# Side-chain replacements in a minibinder against a Mos1 transposase HTH domain-containing protein

The target is a Mos1 transposase HTH domain-containing protein from Caenorhabditis briggsae, possibly a single domain of it, and the binder is a 63-residue miniprotein.

Target sequence: MQKSHLKWRILLKTDDKAILSVLLYQFLHGKSAYSSFKEFNKVVKDNFISRDDFKFWFNRFSSGKLDEEDDNLSISDMKKMLSDDKHRLKACIFFEYLKEIDKILIPEFCHEEVFVAYKRMSQVVVIRY

Starting binder: LNISELSPKKRKIIKKLLSEVEELMEKNDDKSVPELLKLLEKLRGVREEVERRKIRERRERRQ

This is the structural model for those sequences.
């Protein structure tokens, strides 16, 4: 259980399609680029996507662009693309689950918190429990 | 929310829901998506109810 949610955060940092799906999901829920930036980076425990990157993608979504420069998708089109692709939908579910996990303080997750803090001190050694 | 501060019943419910969600996520099966959504919404509902109760109890203690 504890080790699984670390791998899901890693997925949301390494899978471009999953990342963009979550950004689109936040846009479609009416979130601002800044609110989405804060929420996403909090969930993935990293600032690898900048606030300016979020602005860039949100401007693209506002213009009806998703995958192609000649896209002219409506809001309804984007919602359908998100819900019809199981890969995109699962990325959004993982994101929502990680948000719930972050709101729950569980003692069994202590070693994962230690792992994250240890990693920020530039050590490669993994502390196992 | 601190799970150690919950009643044993609520703690068991949350741990069970977490375990079920994690199991389906590990399968990574497209057929699991409807059940994942159901479990995630149930988990969120339980967490929100606990938080609402804590807010009411804190307010009542202040009066």
């Amino acid at each position: 259980m504890q080790k699984s949610h670390l791998k899901w955060r890693i997925l949301l940092k390494t899978d471009d399609k999953a990342i963009l799906s979550v950004l689109l999901y936040q846009f479609l829920h009416g979130k601002s680029a800044y609110s989405s930036f804060k929420e996403f980076n909090k969930v993935v425990k990293d600032n690898f996507i900048s606030r300016d990157d979020f602005k860039f993608w949100f401007n693209r979504f506002s213009s009806g662009k998703l995958d192609e420069e000649d896209d002219n998708l409506s809001i309804s089109d984007m919602k359908k693309m998100l819900s019809d692709d199981k890969h995109r939908l699962k990325a959004c579910i993982f994101f929502e689950y990680l948000k719930e996990i972050d709101k729950i303080l569980i003692p069994e997750f202590c070693h994962e918190e230690v792992f994250v803090a240890y990693k920020r001190m530039s050590q490669v050694v993994v502390i196992r429990y | 929310l601190n799970i150690s501060e919950l009643s044993p019943k609520k703690r068991k419910i949350i741990k069970k829901l977490l375990s079920e969600v994690e199991e389906l996520m590990e399968k990574n099966d497209d057929k699991s998506v409807p059940e994942l959504l159901k479990l995630l919404e149930k988990l969120r509902g339980v967490r929100e109810e606990v938080e609402r109760r804590k807010i009411r109890e804190r307010r009542e203690r202040r009066q």

The site centres on a helical stretch of the target from Lys86 to Ile104, joined by Ser4, Lys7 and Trp8 near the N-terminus. Target Leu89, Ile93, Phe94, Tyr97, Ile101 and Ile104 offer a largely nonpolar surface, with Lys86 and Lys90 at one end and Glu96 and Glu100 further along. The binder covers this site with two helices and adjoining loops.

All structures and binding outcomes described here come from computation, and none has been measured. Each mutant is made from the best design so far and compared with it.

## 1. L18I and L36W

The first mutant combines L18I in helix 1 with L36W in helix 2 and scores below the starting design. Binder Leu18 lies against target Tyr97 and Ile101, whereas isoleucine, which branches closer to the backbone, keeps only Ile101. Binder Trp36 meets target Ile93 just as the leucine does, and binder Ile3 loses target Leu105. Thinner packing may explain the decline, but neither replacement can be blamed alone.

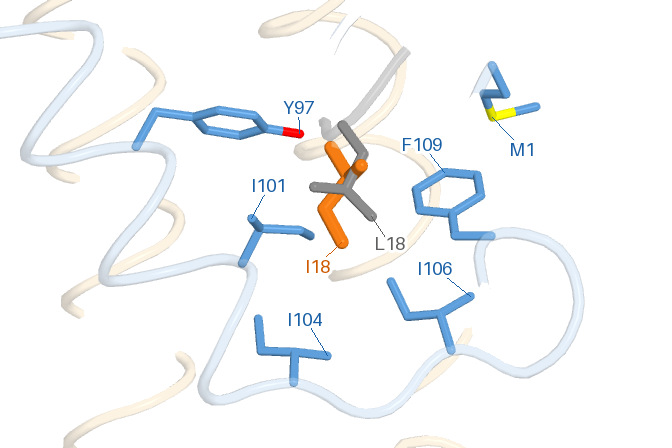
L18I, with the old side chain in gray, the new one in orange and target residues, including Tyr97 and Ile101, in blue. Each close-up shows one of several predicted models, with close polar atoms joined by dashes; the description keeps to bonds found in a majority of the models.

## 2. L37V

L37V, in helix 2, is predicted to be harmless but brings no gain, so it is not kept. The shorter valine only grazes target Ile93, against which the leucine rests, and binder Leu18 loses target Ile101. The interface appears to tolerate less bulk at position 37.

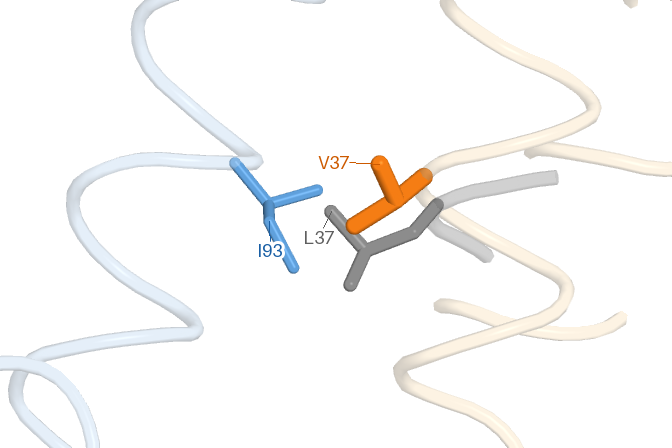
L37V beside target Ile93.

## 3. E26L

The helix 1 replacement E26L is predicted to impair binding. Binder Glu26 forms a salt bridge with target Lys7, which an uncharged leucine cannot do. Loss of this pairing is the likely cause, although the mutant cannot be placed reliably on the target.

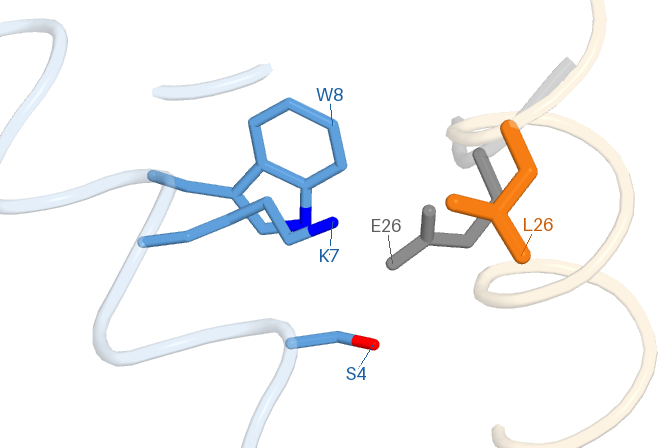
E26L laid onto the earlier design's pose, with target Ser4, Lys7 and Trp8.

## 4. D30Q

With D30Q, early in helix 2, the modelled interface deteriorates. Binder Asp30 touches target Lys86 and forms a salt bridge with target Lys90. Glutamine preserves the Lys86 contact, but its neutral amide gives up the bridge, suggesting that this lysine-rich end of the site prefers a negative partner. Further away, binder Arg47 loses its packing against target Glu100.

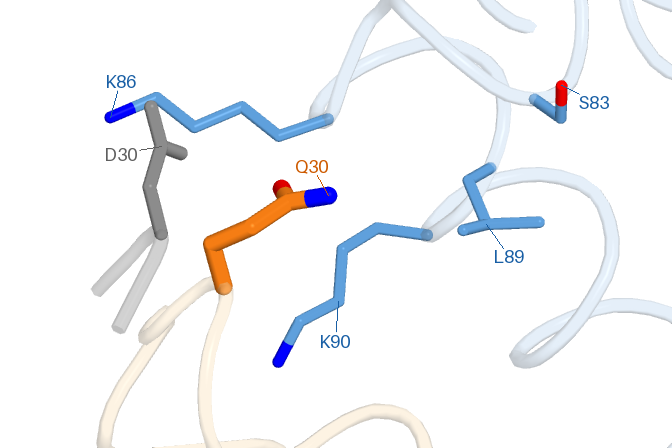
D30Q with target Ser83, Lys86, Leu89 and Lys90.

## 5. L18Q

L18Q scores about level with the starting design, which stays the best design so far. Glutamine retains the leucine's contacts with target Tyr97 and Ile101 and adds a hydrogen bond to Tyr97. The binder also shifts: its Leu24 and Met25 gain backbone hydrogen bonds to target Lys90 and Trp8 respectively, while its Glu22 leaves target Tyr97 and its Leu1 loses a backbone bond to target Lys103. These gains and losses may roughly cancel.

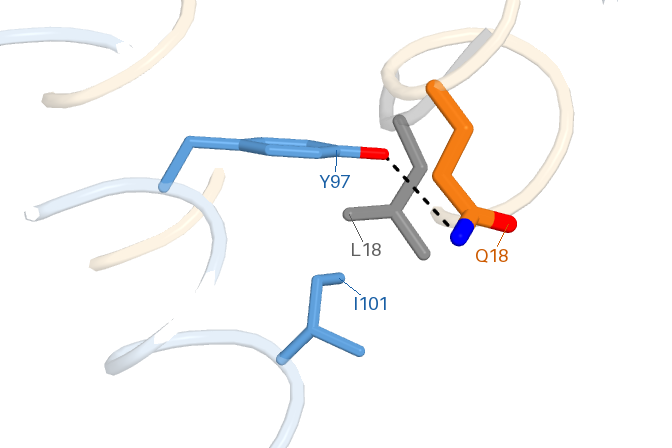
L18Q with target Tyr97 and Ile101, the old binder laid onto the new pose.

## 6. D29E and D30Q

The mutant carrying both D29E and D30Q is expected to be a much weaker binder. Binder Asp29, in the loop between the helices, only brushes target Lys90, the salt-bridge partner of binder Asp30. The new contacts are too uncertain to interpret. Because D30Q alone costs less, lengthening residue 29 seems to add harm in this combination, even though its charge is preserved.

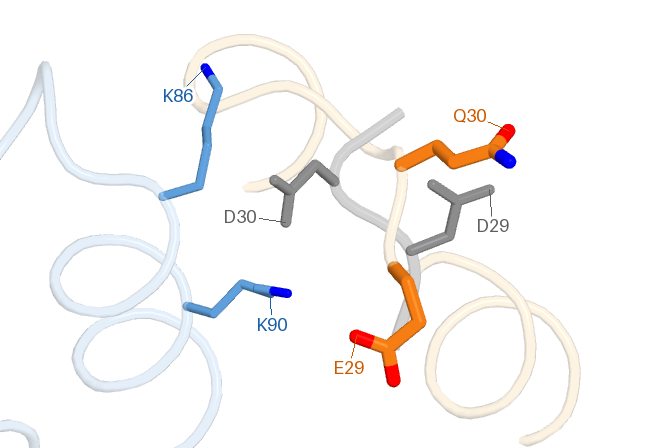
D29E and D30Q laid onto the earlier design's pose, with target Lys86 and Lys90.

## 7. E22K

E22K reverses a charge in helix 1 and is predicted to be harmful. Binder Glu22 hydrogen-bonds to target Ser4 and Tyr97 and also lies against the tyrosine. Lysine's charged amine cannot accept hydrogen bonds as a carboxylate does. That may account for the result, but there is no dependable pose in which to check it.

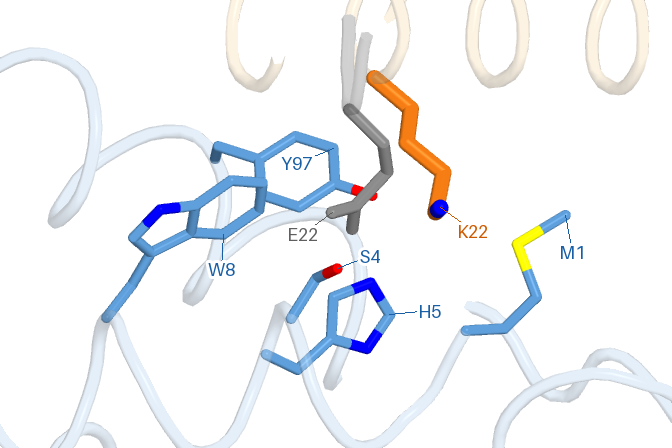
E22K among target Met1, Ser4, His5, Trp8 and Tyr97.

## 8. L1F

At the binder's N-terminus, L1F scores below the best design so far. Binder Leu1 contacts target Ile104 and makes a backbone-to-backbone hydrogen bond with target Lys103. Phenylalanine keeps both and adds a backbone bond to target Leu105, so the contacts do not explain the decline.

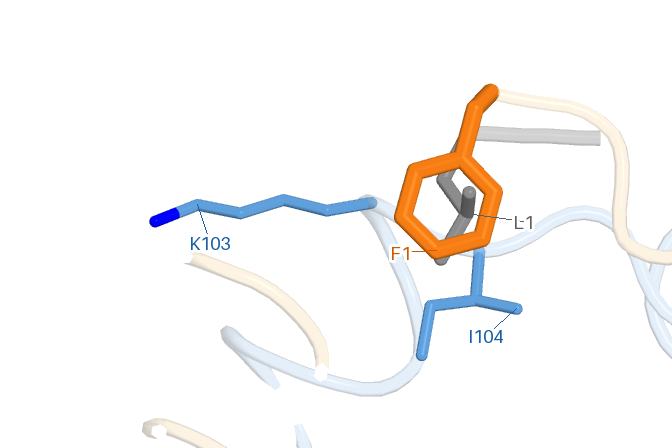
L1F beside target Lys103 and Ile104.

## 9. L43F

L43F, in helix 2, is predicted to impair binding. Binder Leu43 sits against target Tyr97 and Ile104, and phenylalanine reaches Glu100 and Ile101 as well. The rigid ring may fit this space less comfortably than leucine: touching more residues need not mean packing better.

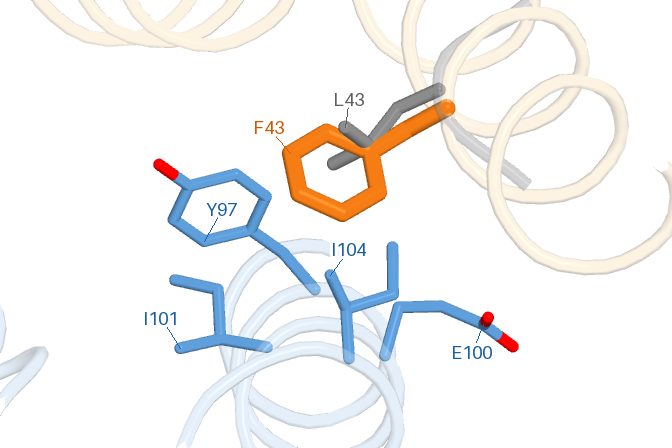
L43F with target Tyr97, Glu100, Ile101 and Ile104, the old binder laid onto the new pose.

## 10. V33I and L37V

When V33I and L37V are made together in helix 2, the modelled interface improves, and this mutant becomes the best design so far. Binder Val33 contacts target Leu89 and Lys90, and isoleucine, one carbon larger, extends to Lys86 too. Lysine has a long hydrocarbon stem beneath its charge, which suits such a nonpolar neighbour. Binder Val37 here rests against target Ile93.

Elsewhere, binder Asn28 gains a backbone hydrogen bond to target Lys90, while binder Ile3 and Arg47 lose packing against target Leu105 and Glu100 respectively. Since L37V alone changes little, the benefit probably comes from V33I, by itself or in concert with the valine.

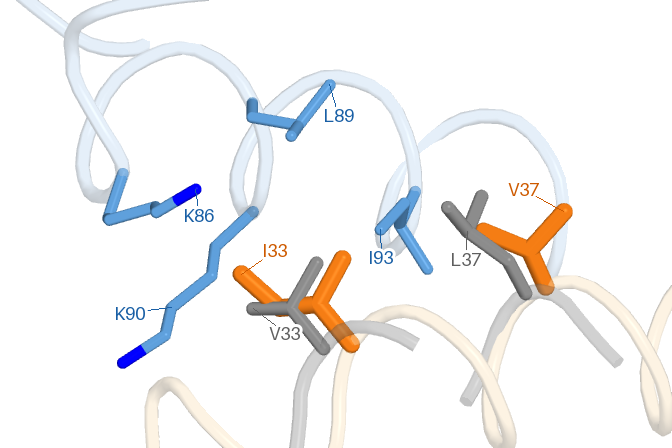
V33I and L37V with target Lys86, Leu89, Lys90 and Ile93.

## 11. I33P

I33P scores far below the new best design. Binder Ile33 lies against target Lys86, Leu89 and Lys90, whereas the proline mutant has no trustworthy placement. Proline lacks a backbone amide hydrogen and has little reach, so it may both distort helix 2 and forfeit this packing.

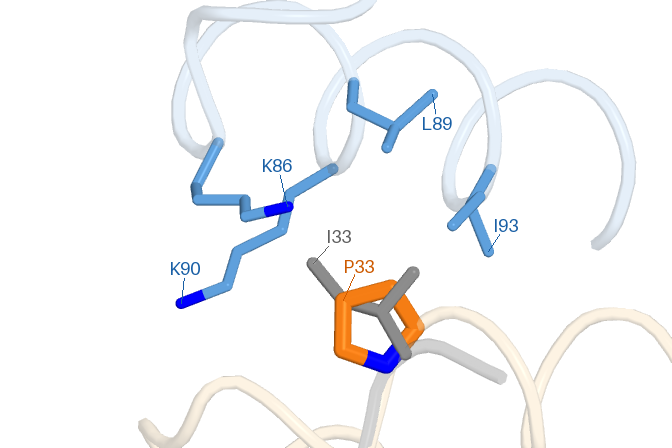
I33P laid onto the earlier design's pose, with target Lys86, Leu89, Lys90 and Ile93.

## 12. E22F

The E22F mutant is expected to be a weaker binder. In the best design so far, binder Glu22 hydrogen-bonds to target His5 and Tyr97. Phenylalanine instead lies against target Gln2, Ser4, His5 and Phe109, with a backbone hydrogen bond to Ser4. Despite some gains elsewhere, binder Met25 loses target Tyr97, and binder Asn28 loses its hydrogen bonds to target Lys90. Together with E22K, this suggests that position 22 is better served by a side chain that accepts hydrogen bonds.

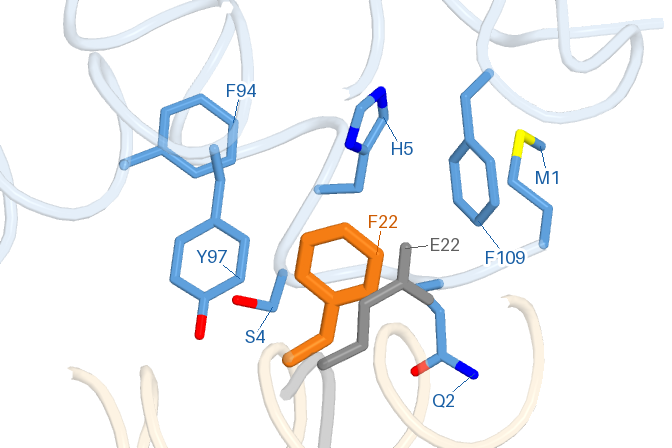
E22F with target residues including Gln2, Ser4, His5, Tyr97 and Phe109.

## 13. R47K

R47K, in helix 2, is predicted to be very harmful. Binder Arg47 forms a salt bridge with target Glu100 and lies against target Ile104 and the like-charged Lys103. Lysine keeps the charge but is shorter and lacks arginine's broad, flat guanidinium group. Reach and hydrogen-bond geometry may therefore matter here, although the mutant's own contacts remain uncertain.

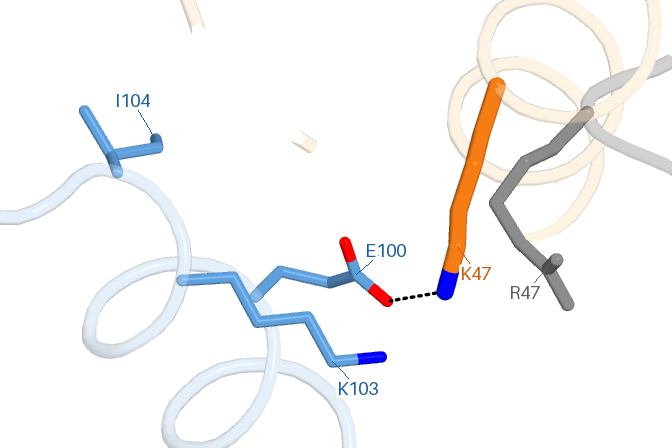
R47K with target Glu100, Lys103 and Ile104.

## 14. S32Y

S32Y, also in helix 2, is predicted to improve binding and is carried forward. Neither serine nor tyrosine makes lasting contact with the target. The other changes are losses: binder Leu18 leaves target Tyr97, binder Glu22 loses its bond to target His5, and binder Asn28 loses its backbone bond to target Lys90. These do not explain the gain, which might arise within the binder itself.

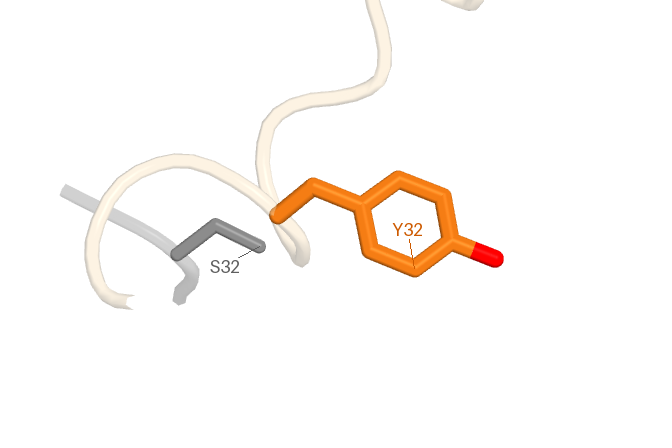
S32Y, with no target residue near enough to be drawn.

## 15. L40M

L40M leaves predicted binding about the same and is not retained. Binder Leu40, in helix 2, contacts target Glu96 and Tyr97, and the longer, more flexible methionine also reaches Glu100. Binder Arg44 no longer sits close to the like charge of target Lys99. Either nonpolar side chain seems adequate at position 40.

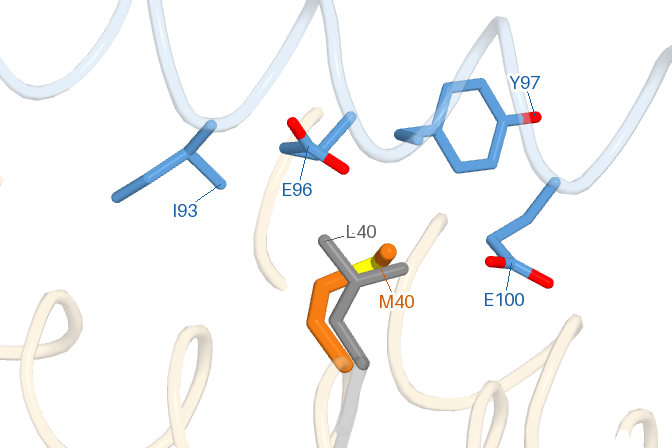
L40M with target Ile93, Glu96, Tyr97 and Glu100.

## 16. L1W and M25L

With L1W and M25L together, the modelled interface deteriorates sharply. Binder Trp1 gives up the backbone bond to target Lys103 and the contact with Ile104, merely skimming Ile106. In helix 1, binder Leu25 keeps methionine's aromatic partners, target Trp8, Phe94 and Tyr97. Binder Leu40 and Arg47 lose packing against target Glu96 and Ile104 respectively, though some contacts form elsewhere. The disturbance at position 1 echoes the poor outcome of L1F, but neither replacement is tested alone, so M25L may share the cost.

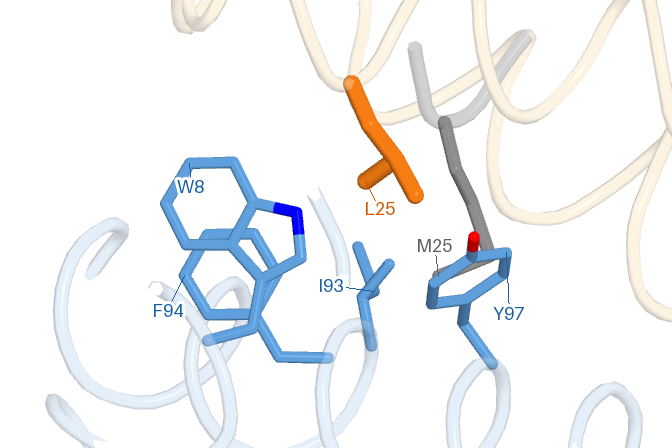
M25L with target Trp8, Ile93, Phe94 and Tyr97.

## 17. E5K

E5K, a charge reversal in the binder's N-terminal loop, is predicted to be helpful and is kept. Neither side chain touches the target consistently, although binder Asn28 regains its backbone hydrogen bond to target Lys90. An effect on loop conformation or long-range electrostatics is possible, but no direct contact accounts for the gain.

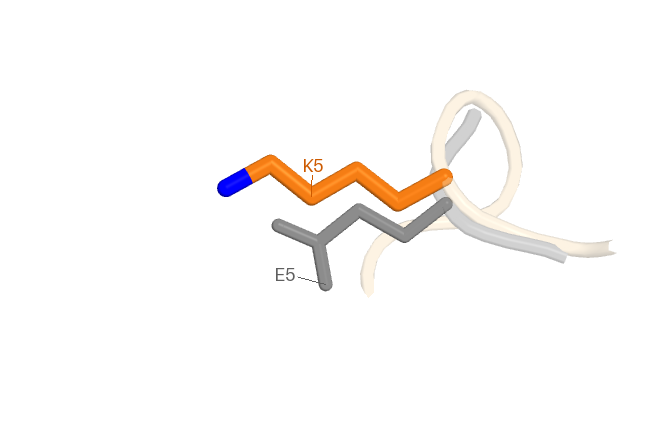
E5K, with the old binder laid onto the new pose and no target residue near enough to be drawn.

## The final design

The overall best design carries E5K, S32Y, V33I and L37V. It scores far above the starting design, and its interface is predicted with confidence.

Final binder: LNISKLSPKKRKIIKKLLSEVEELMEKNDDKYIPELVKLLEKLRGVREEVERRKIRERRERRQ

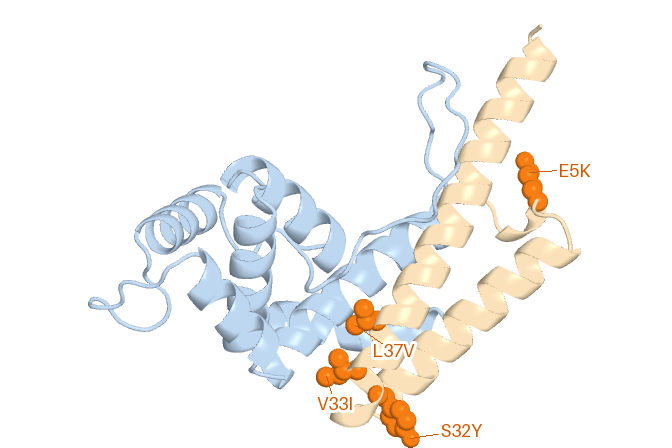
The final complex, with the target in pale blue, the binder in pale orange and the side chains that differ from the start as orange spheres.

## What the target wants from a binder

The predictions favor moderately sized nonpolar side chains along the middle of the site. Binder Met25 meets target Trp8, Phe94 and Tyr97; binder Val21 and Leu40 meet Tyr97; binder Leu36 and Val37 meet Ile93; and binder Leu1, Ile14 and Leu43 meet Ile104. Isoleucine appears best among those tried at position 33, against target Lys86, Leu89 and Lys90. Glutamine at position 18 and methionine at position 40 are tolerated.

Around this core, the predictions favor matched polar partners: binder Glu22 for target Tyr97, binder Glu26 for target Lys7, binder Asn28 and Asp30 for target Lys90, and binder Arg44 and Arg47 for the acidic patch of target Glu96 and Glu100. Binder Lys5 and Tyr32 are also favored, apparently indirectly.

The modelled outcomes argue against removing the binder's acids at positions 22, 26 and 30, placing aromatic rings at 1 or 43, introducing proline at 33, or exchanging arginine for lysine at 47.